# Nanobody mutations at a strand-and-loop site on a bacterial thioesterase

The site on bacterial 4-hydroxybenzoyl-CoA thioesterase poses a mixed chemical problem. Small nonpolar side chains on its strands lie beside loops rich in glycine and arginine, so a binder faces hydrophobic surface, exposed backbone and positive charge together. All structures and effects described here come from computational prediction of the interface, and none is measured.

Target sequence: MKIVHHANYVRYLELARVAWMDEHDRPYRAYVAEGLHFATIRVEVDYRRSAAFDDVLEIATWMEWVRGASLRMSYAIHREGEVLAVAATEHAMVDESGRPRRIPKDRRDALATRALSRRQGA

Starting nanobody: QVQLVESGGGLVQPGGSLRLSCAASGFSLSNYFINWYRQVPGQGLEWVTSIFTPDYPNYADSVKGRFTVSRDNPKSTVSLQMNSLKPEDTGVYYCMALGNDDDVYEHWGQGTQVTVSS

Modelled complex:
Amino acid sequence: MKIVHHANYVRYLELARVAWMDEHDRPYRAYVAEGLHFATIRVEVDYRRSAAFDDVLEIATWMEWVRGASLRMSYAIHREGEVLAVAATEHAMVDESGRPRRIPKDRRDALATRALSRRQGA
Amino acid sequence: QVQLVESGGGLVQPGGSLRLSCAASGFSLSNYFINWYRQVPGQGLEWVTSIFTPDYPNYADSVKGRFTVSRDNPKSTVSLQMNSLKPEDTGVYYCMALGNDDDVYEHWGQGTQVTVSS
């Protein structure tokens, strides 16, 4: 994913996660249609170098792990091949009322396959 | 032995307050999402609140602004502060630990009675 820098990195992480899910899982709106959402419960950012306004940033995004009711995404933010920051987010599955739910098993299994492929260098 | 024990229930007048406690033993709370449910007489279980991390509680609309959940992982306890109580809050309140891996079962306490009545 590429983005022109004009905001803090946490906003970019949300965009990158949704884009990753659209491409590699299913459209995020498919979860919403079932009354399910991923609530962000943890954000980690390790800033290594500053970015300038209007820098074009490339965000590498992958599934680190998935569990019964939550998952972890990892991110690397680049400018022309240089790592500017690394990040991770953790998300819990909730329903429309905010009640915790387990991630549907077929989705957990599919996401776990993506996490395993990443560790093997795919 | 995995166990959850609720305490702090009782009889209170409308507008009053109670503080419930849920004490865990035999497992680490840090690996669990902690929930409060209530059983209203003649109805099924109703979700009340959850706490994922100390900084991320979540509330049913019916209790938002009146109830506050907190957790103390080192002490293996979760607390539910209930303010501005209404008769509709009457019920048996259960603490439940939802496991975050595929092998973990739900763990339920025995419940504590809350009665809001004049």

Residues are numbered sequentially along each chain, not by an antibody scheme. Each mutation is made in the nanobody, on the best design so far, and is compared with that design.

## 1. N100W

Predicted affinity is lower with N100W. In CDR3, the binder's Asn100 hydrogen-bonds to the backbone of target Gly68, Ala69 and Ser70, and to the Ser70 side chain. The tryptophan variant cannot be placed reliably, so the cause is uncertain, but an indole probably cannot reproduce the small amide's bonding. Asn100 stays.

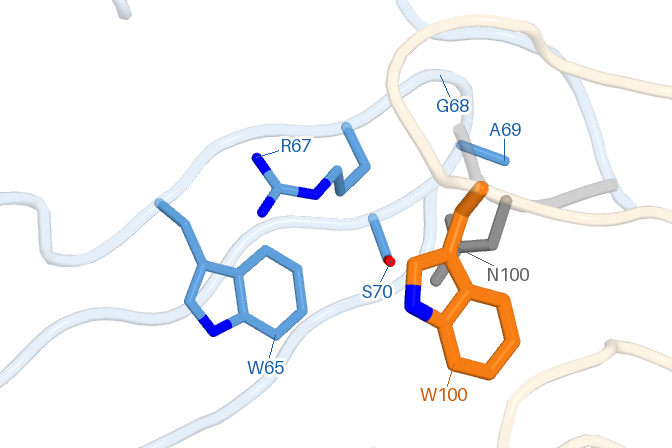
N100W beside target Arg67, Gly68, Ala69 and Ser70, with the old side chain gray, the new one orange and target residues blue. In every panel, a dashed line is a polar contact in that particular model; the description keeps to bonds found in a majority of the models.

## 2. L98F

With L98F, computed binding goes up. Leucine at this CDR3 position rests on target Pro100, while phenylalanine also reaches the target's Ala69 and Arg101. The broader, flat ring appears to cover more of the surface between the two loops. L98F is carried forward.

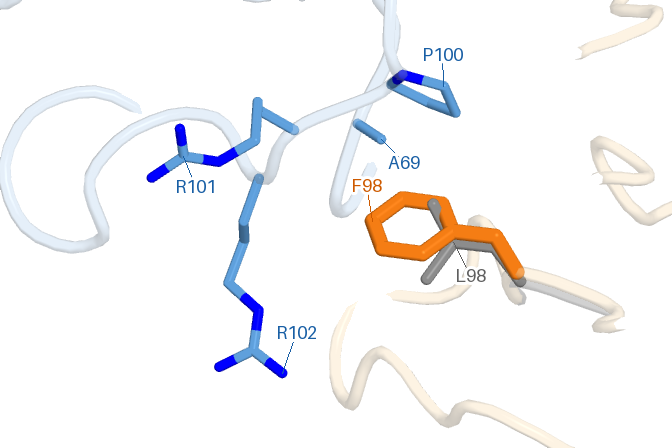
L98F with target Ala69, Pro100, Arg101 and Arg102.

## 3. V104I

V104I leaves predicted affinity about the same. The CDR3 valine makes a backbone hydrogen bond to target Arg102, whereas isoleucine lies against target Gly68 and Arg102. The salt bridge from binder Asp102 to target Arg108 also disappears, so gains and losses may cancel. Valine is kept.

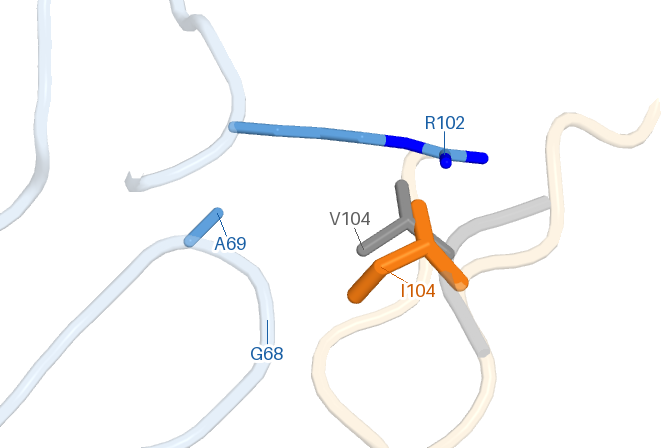
V104I near target Gly68, Ala69 and Arg102.

## 4. F33L

Predicted affinity decreases sharply with F33L. The binder's Phe33, in CDR1, sits on a nonpolar patch formed by target Ile41, Ala92 and Pro100. Leucine may be too small to span it, although the modelled complex is too uncertain to show this. The mutation is dropped.

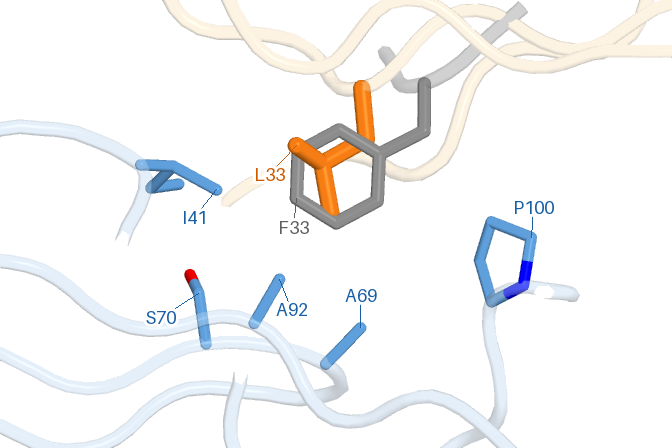
F33L among target Ile41, Ala69, Ser70, Ala92 and Pro100.

## 5. Y56H

Computed binding goes down with Y56H. The CDR2 tyrosine leans on target Ile41, but histidine only grazes target Thr40 and Ile41, and binder Asp102 loses its salt bridge to target Arg108. The smaller, more polar ring is probably a poorer cover for isoleucine. Tyr56 remains.

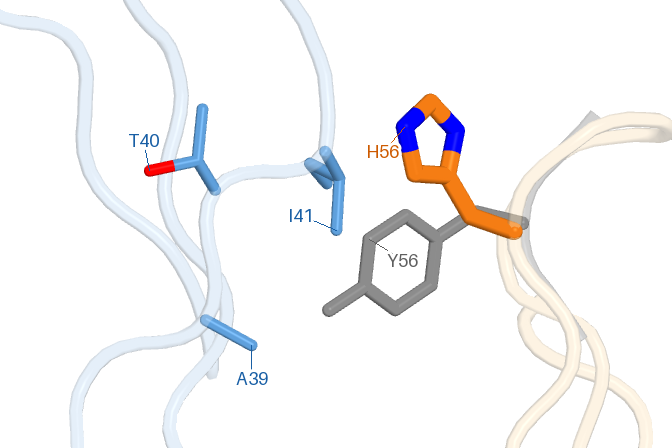
Y56H beside target Ala39, Thr40 and Ile41.

## 6. D102W

D102W makes little difference to predicted affinity. This CDR3 position gives up its salt bridge to target Arg108. In exchange, tryptophan spreads over target Val66, Arg67, Arg108, Asp109 and Ala112, and its backbone hydrogen-bonds to target Arg102 and Arg108. The added surface seems only to offset the lost charge pair, and aspartate is retained.

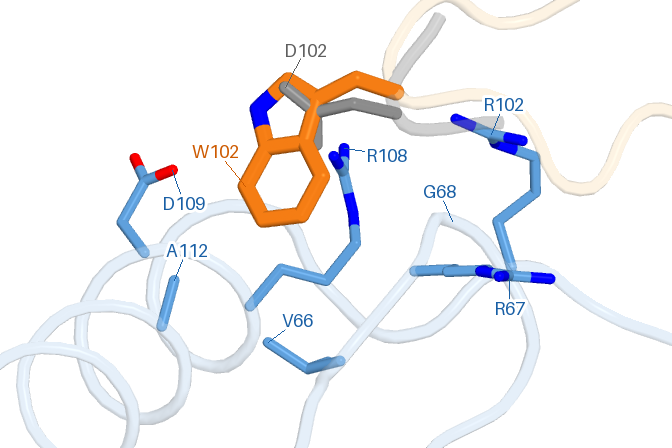
D102W with target Val66, Arg67, Arg102, Arg108, Asp109 and Ala112.

## 7. F33I

For F33I, predicted affinity is lower. Isoleucine keeps contact with target Pro100 but not Ile41 or Ala92, and the binder's Phe52 and Thr53 also come away from target Ile41. Together with the leucine result, this suggests that the patch needs the reach and flat face of a ring. Phe33 stays.

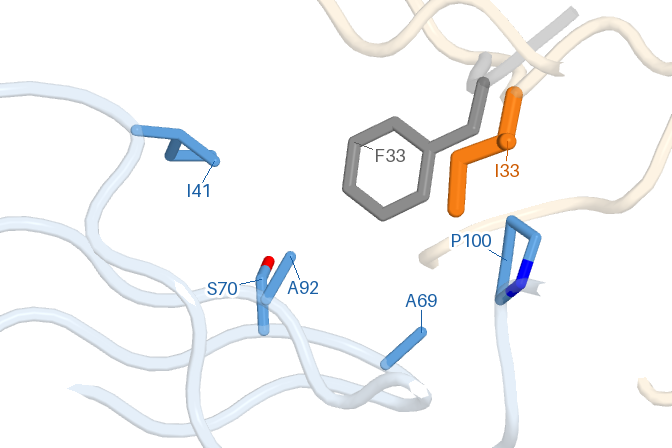
F33I with target Ile41, Ala92 and Pro100.

## 8. F52W

Predicted affinity decreases with F52W. The CDR2 phenylalanine touches target Ile41, Ala92, Val94 and Pro100, and tryptophan loses the proline contact. Binder Phe33 also leaves target Ile41 and Ala92, and binder Thr53 leaves Ile41. The larger ring probably crowds its neighbours off the strands, and it is not adopted.

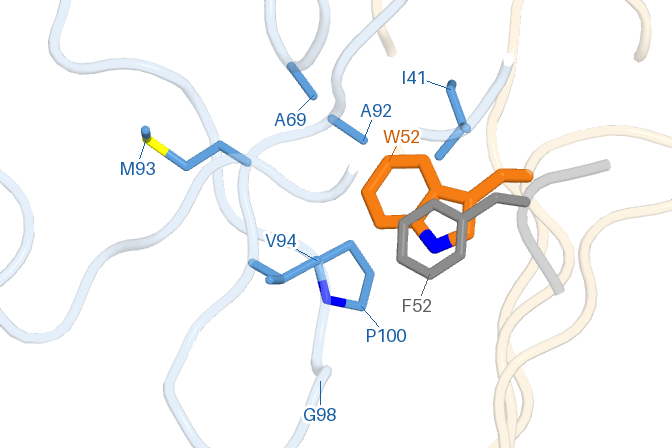
F52W among target Ile41, Ala92, Val94 and Pro100.

## 9. Y56P

Y56P makes computed binding go down. Proline has no lasting contact with the target, whereas tyrosine covers its Ile41. Binder Trp47 also loses target Gly98, and binder Phe52 loses target Ala92, so proline's constrained backbone may shift CDR2 and its surroundings. Tyrosine is kept.

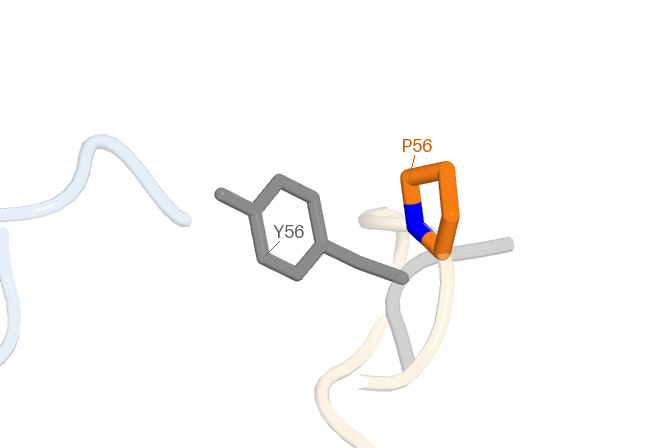
Y56P, with the old binder superposed on the new pose and no target residue near enough to draw.

## 10. E106D

Predicted affinity is higher with E106D. The CDR3 glutamate has no stable partner on the target, but aspartate forms a salt bridge with target Arg102. Since the charge is unchanged, the shorter side chain probably places the carboxylate better. E106D joins L98F in the best design so far.

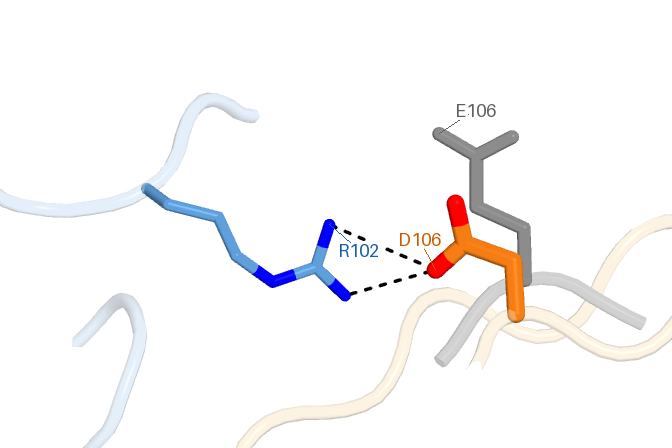
E106D and target Arg102.

## 11. N100F

With N100F, computed binding goes down steeply. Phenylalanine merely brushes the target loop from Arg67 to Ser70 and makes none of asparagine's hydrogen bonds. Binder Phe33 loses target Ala69, and binder Thr53 loses target Ile41. As with tryptophan, a bulky ring seems unsuited to exposed backbone that offers polar partners. Asn100 is retained.

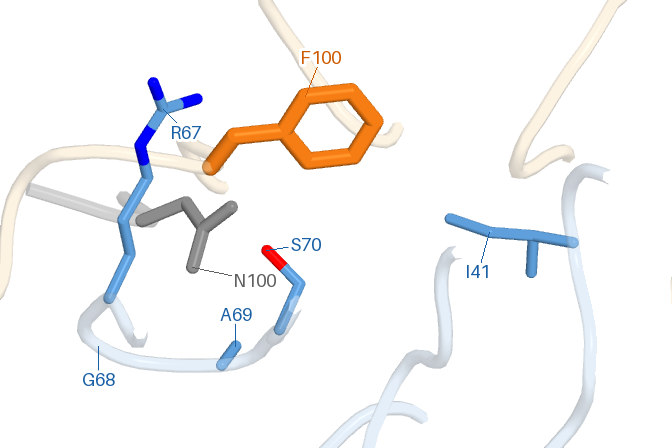
N100F beside target Arg67, Gly68, Ala69 and Ser70.

## 12. D106F

Predicted affinity is much lower with D106F. The salt bridge to target Arg102 is gone, and phenylalanine finds no consistent contact in its place. A new hydrogen bond from binder Thr53 to the backbone of target Ile41 does not compensate. The result supports a role for a well-placed negative charge, and Asp106 stays.

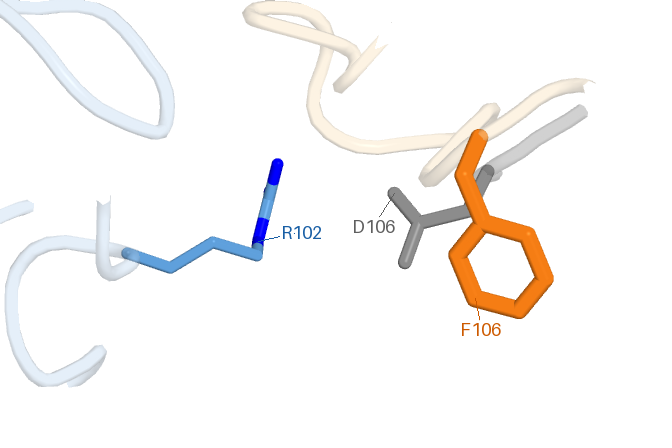
D106F and target Arg102.

## 13. F52I

Computed binding is essentially unchanged by F52I. Isoleucine still meets target Ile41, Ala92 and Pro100, though it loses Val94, and binder Thr53 loses target Ile41. Position 52 therefore seems to need a hydrophobic group less bulky than tryptophan, but not necessarily a ring. Phe52 remains.

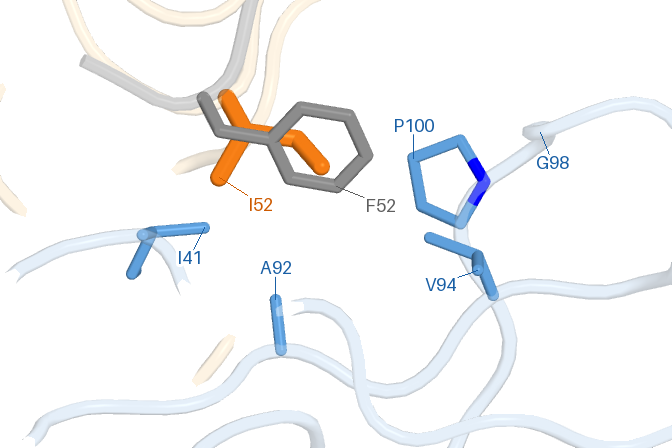
F52I with target Ile41, Ala92, Val94 and Pro100.

## 14. P54T

Predicted affinity increases with P54T. The CDR2 proline makes no persistent contact, whereas threonine hydrogen-bonds to the backbone of target Ile41 and nestles against target Ile41 and Arg42. Binder Thr53 gives up target Ile41, and binder Trp47 trades target Ser97 for Pro100. Threonine's hydroxyl and methyl plausibly suit a strand that exposes both backbone and nonpolar surface. P54T is carried forward.

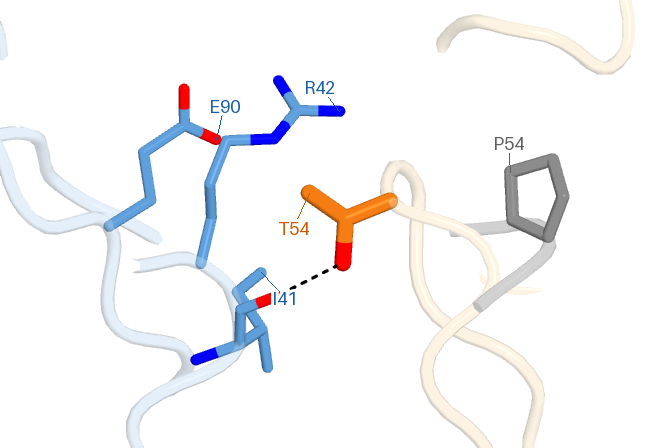
P54T near target Ile41, Arg42 and Glu90, with the old binder superposed on the new pose.

## 15. N58S

N58S has no clear effect on predicted affinity. Serine preserves this CDR2 position's hydrogen bond to the backbone of target Gly98 but no longer rests against that residue, while binder Trp47 regains target Ser97. Either small polar side chain appears adequate, and asparagine is kept.

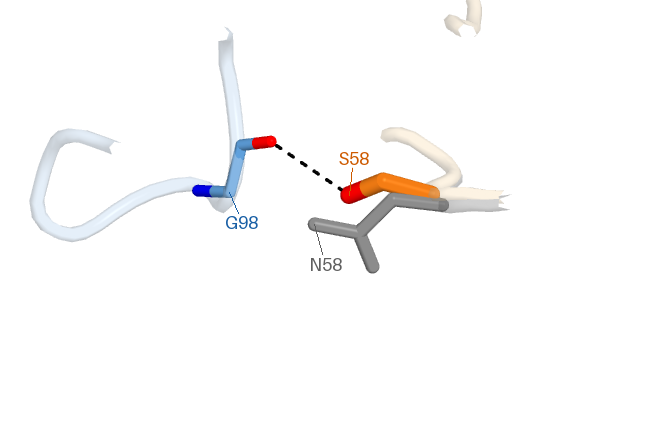
N58S and target Gly98.

## 16. Y56D

With Y56D, predicted affinity is lower. Aspartate still touches target Ile41, so the contacts alone do not explain the decrease. A carboxylate is probably a poor neighbour for that nonpolar side chain, and like histidine and proline it offers less surface than tyrosine. Tyr56 stays.

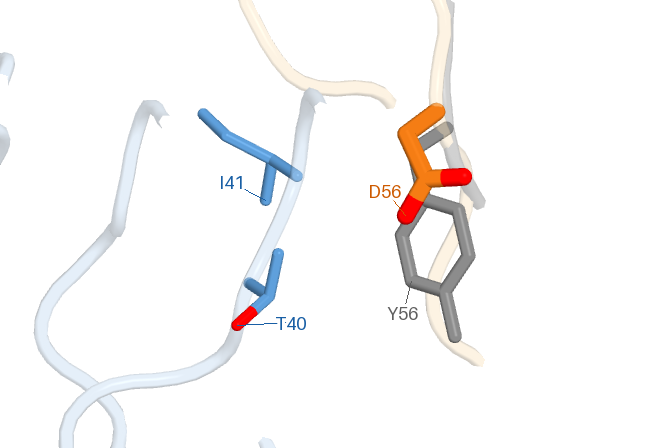
Y56D beside target Thr40 and Ile41.

## 17. G99D

Computed binding holds roughly steady with G99D. This CDR3 position keeps its backbone hydrogen bond to target Arg102. Binder Asp101 and Asp103 gain salt bridges to target Arg67 and Arg108, respectively, and binder Asp102 gains a backbone hydrogen bond to target Arg102, while binder Asn100 stops packing against target Ala69. The contacts do not show why the additions bring no net benefit. Glycine is retained.

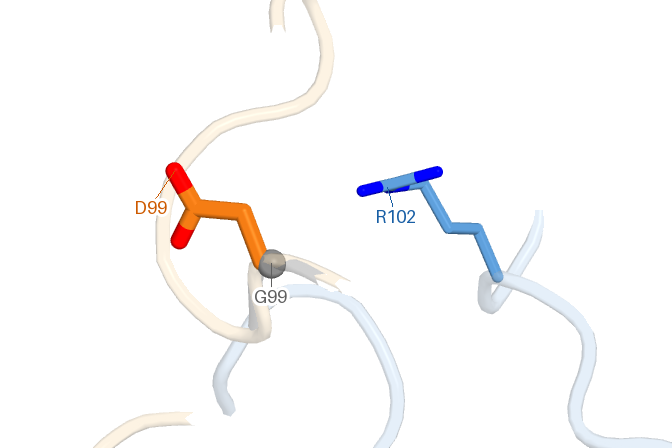
G99D and target Arg102.

## 18. S28T

Predicted affinity stays about level with S28T. Neither serine nor threonine at this CDR1 position engages the target consistently, so the extra methyl probably has nothing to act on. Ser28 remains.

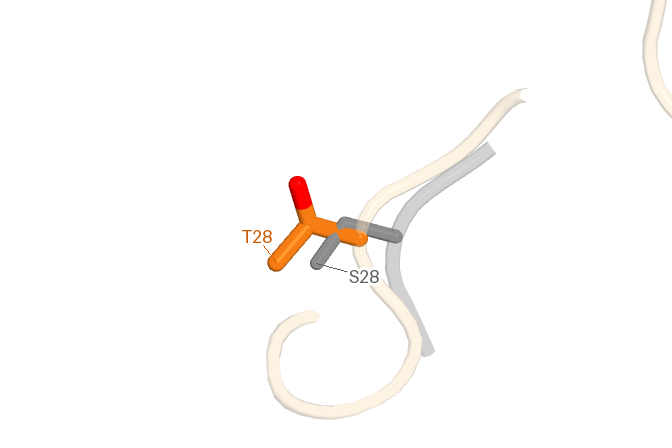
S28T, with no target residue close enough to be shown.

## 19. F98I

F98I causes predicted affinity to decrease. Isoleucine keeps target Pro100 and Arg102 but loses Ala69 and Arg101. Binder Asn100 loses its packing on target Ala69 and its hydrogen bond to the Ser70 backbone, and binder Tyr56 leaves target Ile41. New contacts from binder Phe33 to target Ser70 and from binder Asn100 to target Arg67 do not make up for this. Like leucine, isoleucine seems too small to span both loops, so Phe98 is kept.

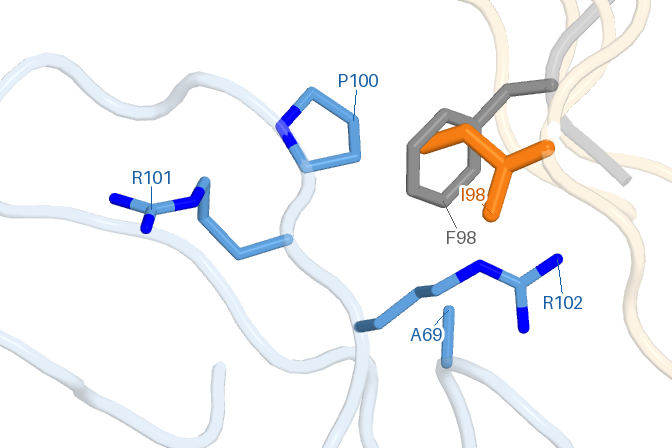
F98I with target Ala69, Pro100, Arg101 and Arg102.

## The resulting design

The best design overall carries P54T, L98F and E106D. Its predicted affinity is far higher than that of the starting nanobody, and its interface is modelled with moderate confidence.

Final nanobody: QVQLVESGGGLVQPGGSLRLSCAASGFSLSNYFINWYRQVPGQGLEWVTSIFTTDYPNYADSVKGRFTVSRDNPKSTVSLQMNSLKPEDTGVYYCMAFGNDDDVYDHWGQGTQVTVSS

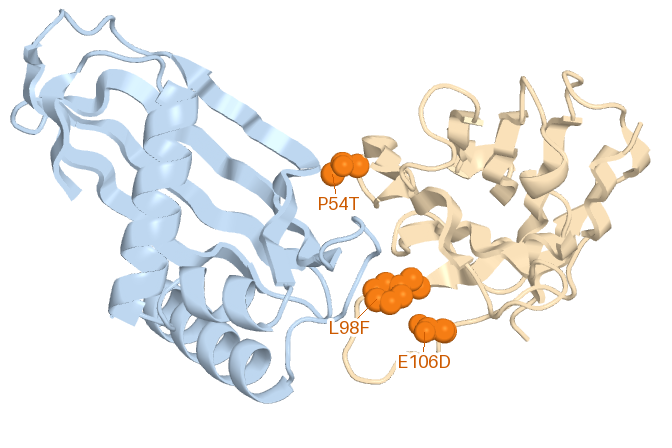
The whole final complex, with the target pale blue, the binder pale orange and the side chains that differ from the start as orange spheres.

## What the predictions favor at this site

The predictions favor a hydrophobic core over target Ile41, Ala69, Ala92 and Pro100. On the binder, this means phenylalanine at 33 and 98, phenylalanine or isoleucine at 52, and tyrosine at 56. Framework residues Tyr37 and Trp47 also contact the target loop around Arg99, but they are untested.

Around that core, the models prefer short, well-placed polar side chains on the binder. Asn100 bonds to the target loop from Gly68 to Ser70, Thr54 to the backbone of target Ile41, and asparagine or serine at 58 to the backbone of target Gly98. Asp106 pairs with target Arg102. Extra contacts do not guarantee a gain, as the changes tried at binder positions 99, 102 and 104 leave computed binding about the same.

The changes to avoid, by these predictions, are aliphatic replacements for the binder's rings at 33 and 98, tryptophan at 52, histidine, proline or aspartate at 56, and bulky aromatics in place of Asn100 or Asp106.